Side-chain swaps in a nanobody modelled against ribosomal protein bL21

The nanobody covered a patch of strands and adjoining loops on bL21, a large ribosomal subunit protein from an unclassified member of Candidatus Omnitrophota. The patch combined hydrophobic side chains with glutamines and several charged residues. Nothing was measured in the laboratory: all structures were predicted, and every effect was judged by computation.

Target sequence, possibly one domain of the protein: MSGYAIVEAGGRQWRVEPGTQLRVNRLDAAVGSRHVIDRVLLAGDGTTVQVGQPYLPGAKVLCEVLEQTKGPKVITYKFRRRENYRKTVGHRQQLTKLLVKDIQI

Starting nanobody sequence: DVQLVESGGGLVQPGGSLRLSCAASGDISRIYLNGWYRQAPGKQRELVATITSMGITFYADSVKGRFTISRDNAKNTVYLQMNSLRPEDTAVYYCNAKTRDERGRTGTYWGQGTLVTVSS

The two are predicted to dock like this:
Amino acid sequence: MSGYAIVEAGGRQWRVEPGTQLRVNRLDAAVGSRHVIDRVLLAGDGTTVQVGQPYLPGAKVLCEVLEQTKGPKVITYKFRRRENYRKTVGHRQQLTKLLVKDIQI
Amino acid sequence: DVQLVESGGGLVQPGGSLRLSCAASGDISRIYLNGWYRQAPGKQRELVATITSMGITFYADSVKGRFTISRDNAKNTVYLQMNSLRPEDTAVYYCNAKTRDERGRTGTYWGQGTLVTVSS
Repeated sequence: MSGYAIVEAGGRQWRVEPGTQLRVNRLDAAVGSRHVIDRVLLAGDGTTVQVGQPYLPGAKVLCEVLEQTKGPKVITYKFRRRENYRKTVGHRQQLTKLLVKDIQI
Repeated sequence: DVQLVESGGGLVQPGGSLRLSCAASGDISRIYLNGWYRQAPGKQRELVATITSMGITFYADSVKGRFTISRDNAKNTVYLQMNSLRPEDTAVYYCNAKTRDERGRTGTYWGQGTLVTVSS
């Protein structure tokens, strides 16, 4: 049994296992390349579990970069009454899709 | 320092339910992980469930689907809802909090424990 982990990546926390796909803020990495997450808060295999302080020393989550993409368009309305200013701003967050390949404890 | 006080333990019949509470006080803003552990007589203390500061939960396989960890930030209280209780759930249950500061210093704090007995 390969296992599972709770990790911190991209300013967020994720529950992961092999096969999990994550969408994190864009990493400077080529599609197909390896990416390692080492900020592992907790990891286990169903019968044992280890809890970090805050991270487990030596624990790694091995990922493959699947895709460099953009998230959904987000519309922000800006209004400044004194300046008689109204603006709609569209934004799409730059994202990297990661595939979790393995969890090493 | 963080102080933790458990409550809600007791005697319950198989198939029954209990809700444990863990009230936290002190320097609680630095908690990054809350957890429930249990220790049956003659056994090592084992992790039951955790919840992170962002609400990500974990459950041991032995309790998955029966127990639910949750947190009420307004009351600074962590709960363990235990359903479909079995005799093998009999143990002293301890709540736990782990802290970190901006310099990477960590702390681990335990409550006193509350006894749960599941028996006819």

Residues are numbered sequentially along each chain, without an antibody numbering scheme. In the starting model, the binder's CDR2 lay across target strand residues Y4, I6, Q13, L42 and V49, and CDR1 touched target L41, G52 and P54. CDR3 reached target E8, V51 and the loop from Q53 to Y55. Each mutant was made from, and compared with, the best design so far.

(1) M54Y, in CDR2, was computed to be unfavorable. Methionine had rested against target R12 and Q13, whereas tyrosine kept Q13 and lost R12. Binder I56 gained a contact with target W14. A rigid ring may follow the long side chains of this site less well than a flexible chain does. The starting design was retained.

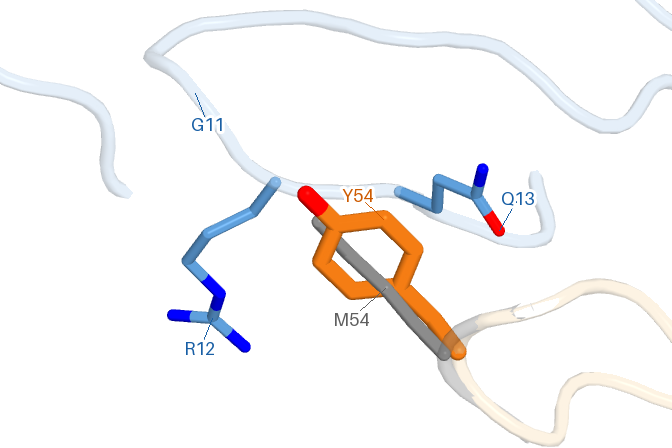
M54Y is shown beside target G11, R12 and Q13, with the old side chain in gray, the new one in orange and the target's residues in blue. Throughout, dashed lines are the polar contacts of just the one model drawn; the text follows the consensus of the predictions, so the two can differ.

(2) The CDR3 swap T106L was expected to give a much weaker binder and was dropped. Threonine had lain against target Q53, and the leucine mutant could not be placed reliably on the target. A larger, wholly nonpolar side chain may suit this polar neighbor poorly, although no dependable structure was available to show it.

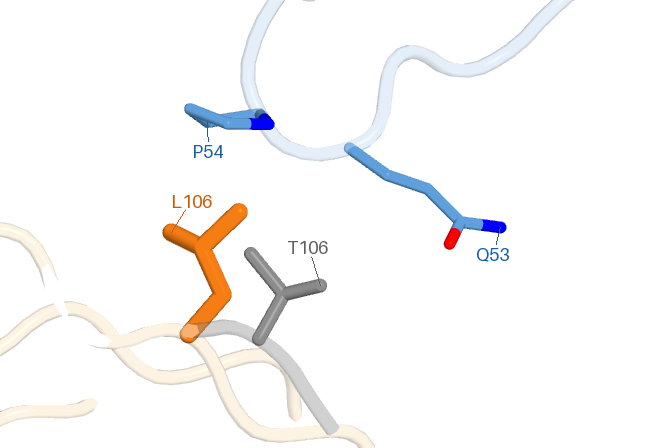
T106L is shown with target Q53 and P54.

(3) Y32G, in CDR1, was computed to be favorable and became the best design so far. Tyrosine had leaned on target L41 and P54 and hydrogen-bonded to the backbone of target G52, while glycine only grazed L41 and P54. Nearby contacts shifted. Binder L33 reached target P54, and binder L47 and T50 moved from target V49 and L42, respectively, to V51, which binder K98 no longer touched. Removing the ring may have let these neighbors settle differently, but the contacts did not clearly explain the gain.

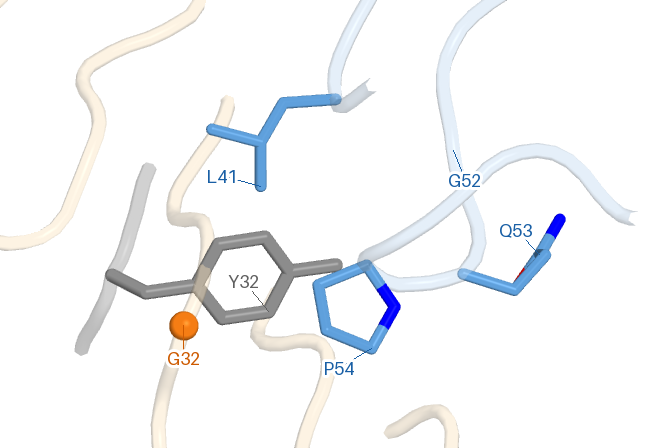
Y32G is shown with target L41, G52, Q53 and P54.

(4) With I56P in CDR2, the nanobody was expected to be a far weaker binder, and the swap was discarded. Isoleucine had covered target I6, Q13 and W14, and the proline mutant yielded no trustworthy complex. Proline restricts the backbone and lacks an amide hydrogen, so it may have distorted the stretch of CDR2 that ran alongside these strand residues.

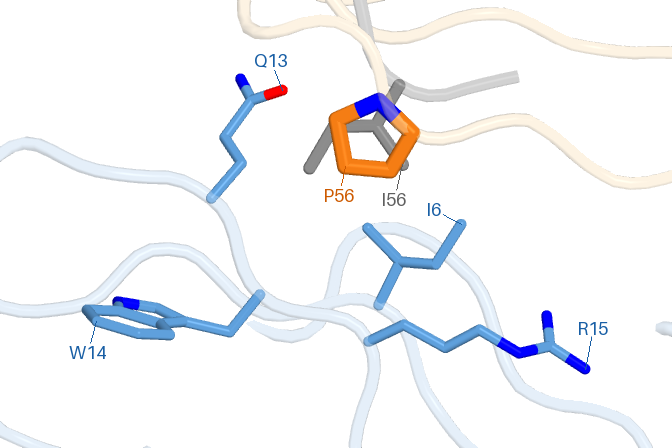
I56P is shown with target I6, Q13, W14 and R15.

(5) L33D, in CDR1, was computed to be strongly unfavorable and was not kept. Leucine had made a nonpolar contact with target P54, and with aspartate the binding position became uncertain. The likely cost was that of bringing a carboxylate, which needs water or polar partners, against a largely hydrophobic surface.

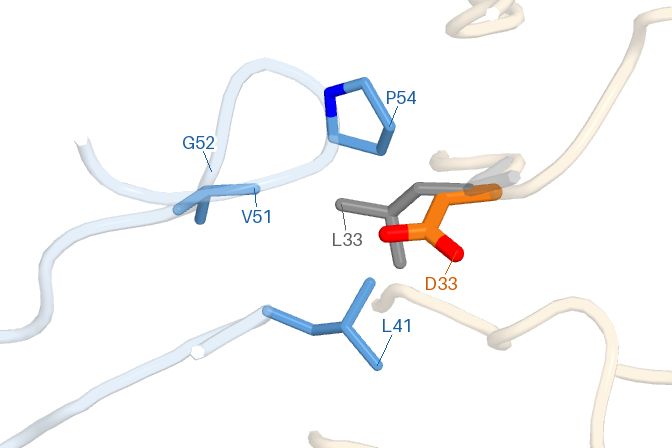
L33D, laid onto the earlier design's pose, is shown with target L41, V51, G52 and P54.

(6) The CDR2 mutant F58K was expected to be a much weaker binder, leaving Y32G as the best design so far. Phenylalanine had sat against target Y4, L42 and V49, and no reliable arrangement emerged with lysine. These hydrophobic residues presumably offered little to compensate for burying a positive charge.

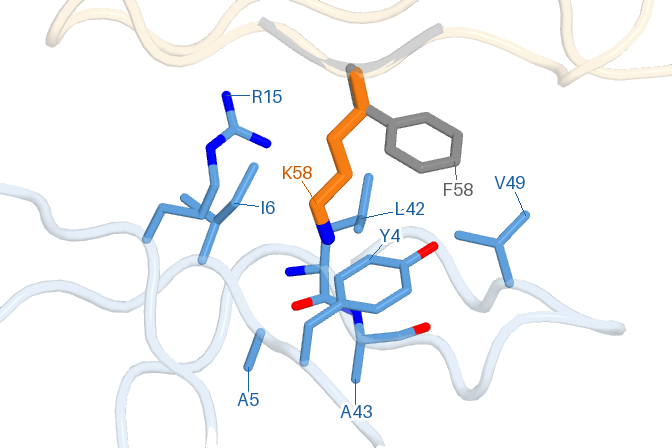
F58K, laid onto the earlier design's pose, is shown near target Y4, I6, L42 and V49.

(7) R30Y/G32Y/I56V, spanning CDR1 and CDR2, was computed to be unfavorable and was set aside. Position 30 made no lasting contact with the target as either residue. The restored Y32 recovered target L41, P54 and the hydrogen bond to G52, while the contacts of binder L33 with P54 and of binder L47 and T50 with V51 disappeared. V56 kept target I6 and Q13 but exchanged W14 for R15. Binder K64 also came close to target R15, a potentially repulsive pairing. The decline could not be assigned to any one swap.

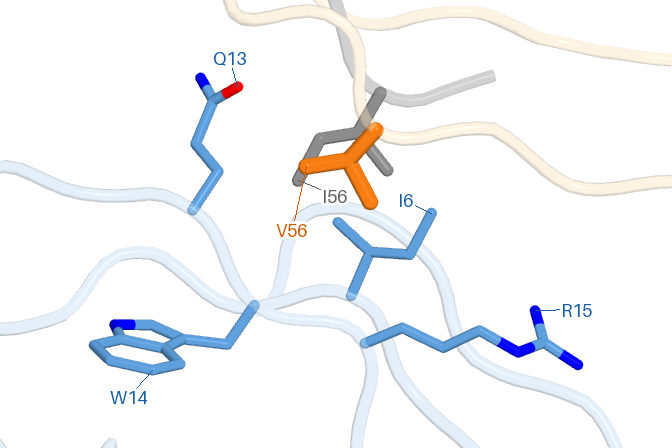
The I56V swap of this mutant is shown with target I6, Q13, W14 and R15.

(8) I56W was expected to make the nanobody a weaker binder and was not carried forward. Tryptophan kept target I6 and reached R15, but gave up Q13 and W14. The backbone hydrogen bond from binder T57 to target R15 was lost, as were the contacts of binder L47 and T50 with target V51, although binder L33 gained target L41, L42 and G52. The bulky indole may have pushed CDR2 out of its close fit against the strand.

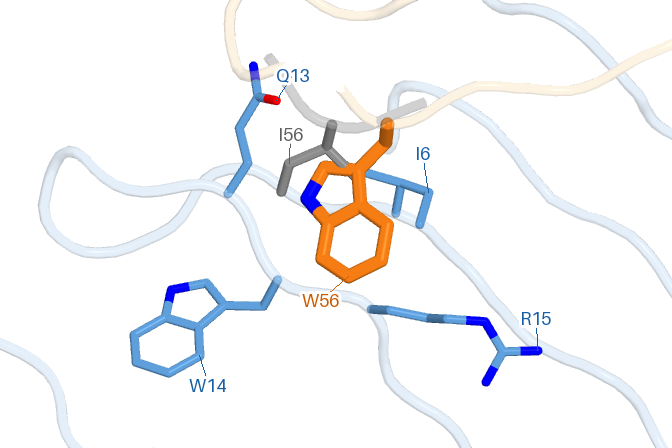
I56W is shown with target I6, Q13, W14 and R15.

(9) F58V was computed to be favorable, and Y32G/F58V became the best design so far. Valine touched the same target residues as phenylalanine had: Y4, L42 and V49. Binder L33 gained target L42 and G52, and binder L47 regained target V49. Against this, binder T50 left target V51, and hydrogen bonds from binder M54 to target Q13 and from binder K98 to target G52 were lost. Taken with F58K, the result suggested that the site needed a nonpolar side chain, and that a compact one let the surrounding leucines approach the target.

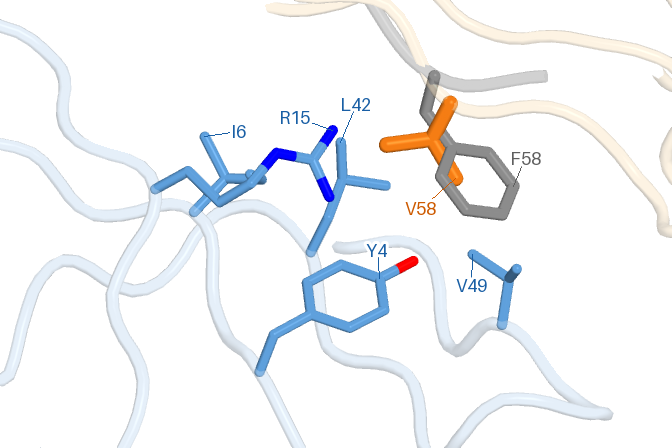
F58V is shown with target Y4, I6, R15, L42 and V49.

(10) I56F was computed to be roughly neutral, so the best design so far was unchanged. In this background isoleucine touched target I6 and Q13, and phenylalanine extended the contact to W14 and R15. The site apparently had room for a single ring, but covering more surface brought no predicted gain by itself.

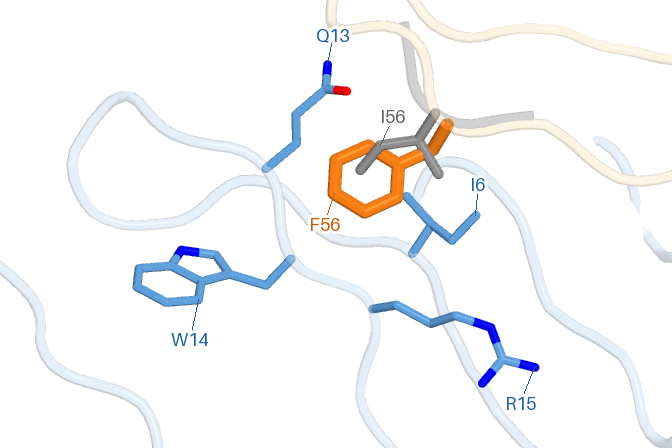
I56F is shown with target I6, Q13, W14 and R15.

(11) G32Y/S53N/I56F was expected to be a stronger binder and was adopted, with V58 carried along. Where glycine had only brushed target P54, Y32 again engaged L41, P54 and the G52 backbone. In CDR2, N53 hydrogen-bonded to target Q13 as serine had, and F56 spanned target I6, Q13, W14 and R15. In CDR3, K98 gained a hydrogen bond to target Q53, and R100 formed a salt bridge with target E8 and a hydrogen bond to Y55. Binder L33 left target G52 and P54, and binder L47 left V51. Since I56F alone had been neutral, the gain presumably required at least one of the other swaps, but their shares were not separated. Removing Y32 had helped earlier, so its value may depend on the surrounding residues.

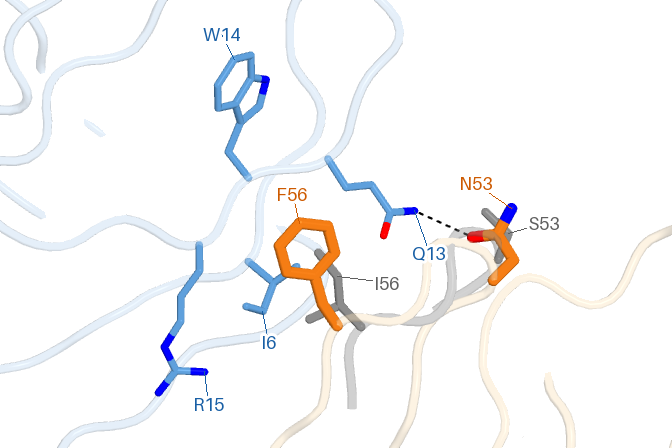
The I56F and S53N swaps are shown with target I6, Q13, W14 and R15.

(12) For M54Q, predicted binding was essentially unchanged, and methionine was retained. Glutamine preserved the contacts with target R12 and Q13 and added a hydrogen bond to the Q13 backbone. That bond may simply have repaid the cost of taking the amide out of water. Together with M54Y, this suggested that a slender, flexible shape mattered more here than polarity.

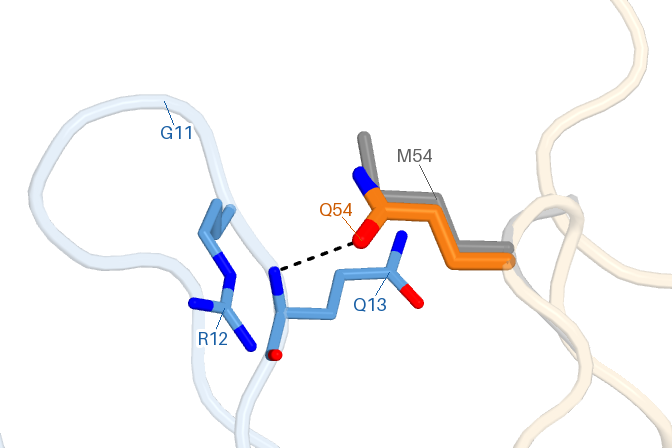
M54Q is shown with target G11, R12 and Q13.

(13) F56I/V58L/K98F was computed to be highly unfavorable and was dropped. I56 no longer reached target W14 or R15. L58 kept target Y4 and I6 but lost L42 and V49, which valine had also touched. In CDR3, F98 stayed against target V51 but could not make the lysine's hydrogen bond to Q53, and binder T106 left target P54. New contacts from binder L33 and T52 evidently did not compensate. Isoleucine and phenylalanine had been interchangeable at position 56 in an earlier background, which pointed toward position 58 or 98 without isolating either.

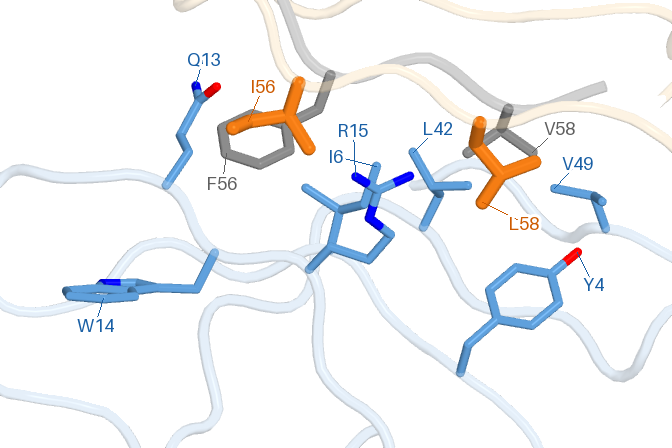
The V58L and F56I swaps are shown with target Y4, I6, Q13, W14, R15, L42 and V49.

(14) Y32T/T52Y/T108D, with a swap in each CDR, was expected to be a far weaker binder and was rejected. The nanobody shifted on the target. Position 32 left target L41, G52 and P54 and made a backbone hydrogen bond to Q13. Position 52 traded its hydrogen bond to target Q13 for contact with L41 and L42, and position 108 lost its faint touch on target Q53. Binder L33 and L47 also left target L42 and V49. The tyrosine at 52 may have been too large for the original arrangement, but the three swaps were tested only together.

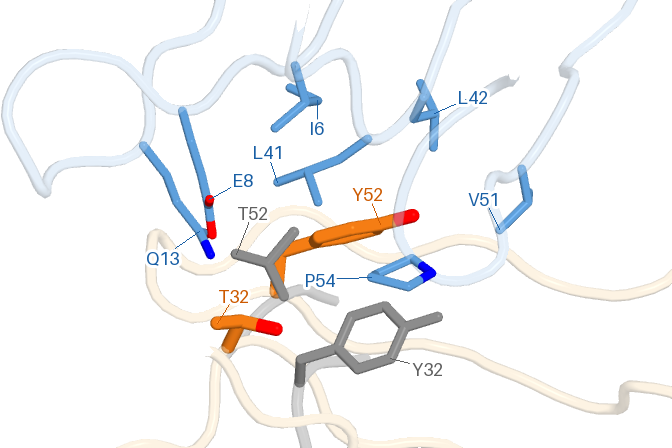
The Y32T and T52Y swaps are shown with target I6, E8, Q13, L41, L42, V51 and P54.

(15) The combination F56Y/K98G/R100P was computed to be strongly unfavorable and was not kept. No dependable complex was obtained. Previously, F56 had covered target I6 and Q13 to R15, K98 had engaged target V51 and Q53, and R100 had engaged target E8, P54 and Y55. Glycine and proline could not reproduce those polar bonds and may also have reshaped CDR3. The effect of the added hydroxyl at position 56 remained unknown.

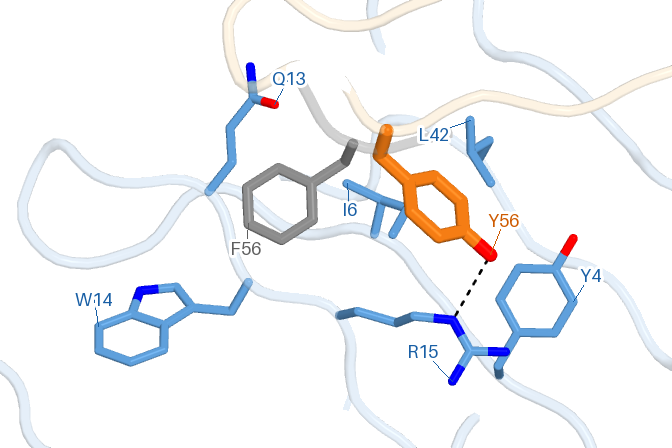
The F56Y swap of this mutant is shown near target I6, Q13, W14 and R15.

(16) A much weaker binder was expected from Y59D/K98S/R100F, which was discarded. In CDR2, Y59 had only skimmed target V49, and aspartate made no persistent contact. S98 lost target V51 and Q53. F100 still lay against target P54 but lacked the salt bridge to E8 and the hydrogen bond to Y55. The swap also removed a positive charge from near target R39, yet any relief was apparently outweighed. Loss of the CDR3 polar bonds was a plausible cause, although no single swap was isolated.

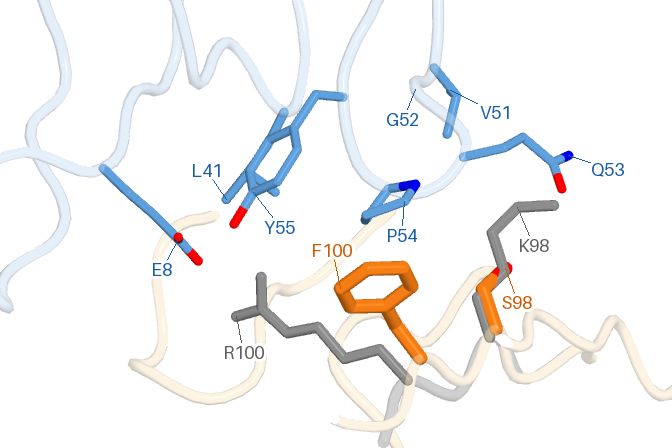
The R100F and K98S swaps are shown with target E8, V51, Q53, P54 and Y55.

(17) L33Y was computed to be highly unfavorable, and leucine was retained. Tyrosine kept the leucine's contact with target L42 and added V51, while binder V58 lost target I6. These modest changes did not account for so large a decline. Considered with L33D, the result suggested that the position tolerated neither charge nor a bulky ring with a polar tip.

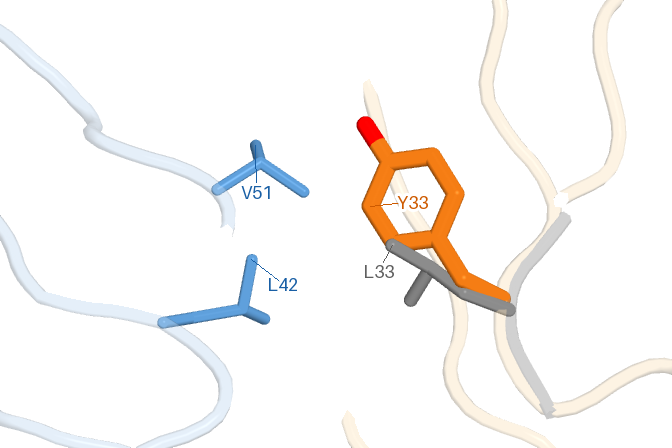
L33Y is shown with target L42 and V51.

The best design overall was mutant 11, which was expected to be a much stronger binder than the starting nanobody and had a confidently predicted interface. It differed from the start by S53N/I56F/F58V, with Y32 having been removed and then restored.

Final nanobody sequence: DVQLVESGGGLVQPGGSLRLSCAASGDISRIYLNGWYRQAPGKQRELVATITNMGFTVYADSVKGRFTISRDNAKNTVYLQMNSLRPEDTAVYYCNAKTRDERGRTGTYWGQGTLVTVSS

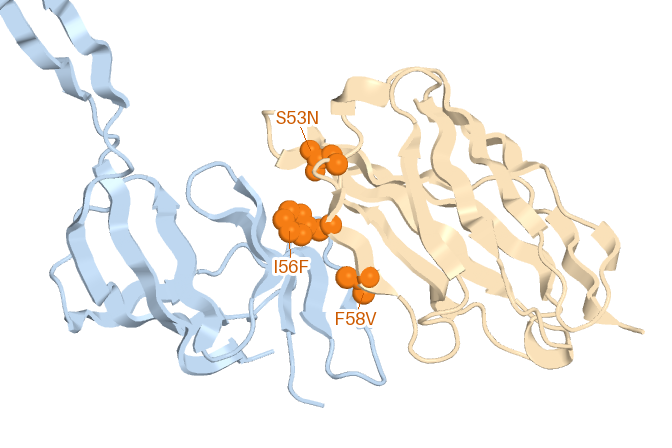
The whole final complex is shown with the target in pale blue, the binder in pale orange and the side chains that differ from the start as orange spheres.

On this target, the predictions favored compact nonpolar side chains against the hydrophobic strands: valine at binder position 58, facing target Y4, I6, L42 and V49, and leucine at 33, facing L42. Around target Q13 and its neighbors, they favored isoleucine or phenylalanine at 56, flexible methionine or glutamine at 54, and small hydrogen-bonding residues at 52 and 53. Y32 bridged target L41, G52 and P54 in the final model, although glycine was preferred in an earlier background. They also favored keeping T106, along with K98 for target V51 and Q53 and R100 for target E8 and Y55, although the two basic residues were changed only in combined mutants. The swaps to avoid, as computed, were aspartate or tyrosine at 33, tyrosine at 54, proline or tryptophan at 56, lysine at 58 and leucine at 106.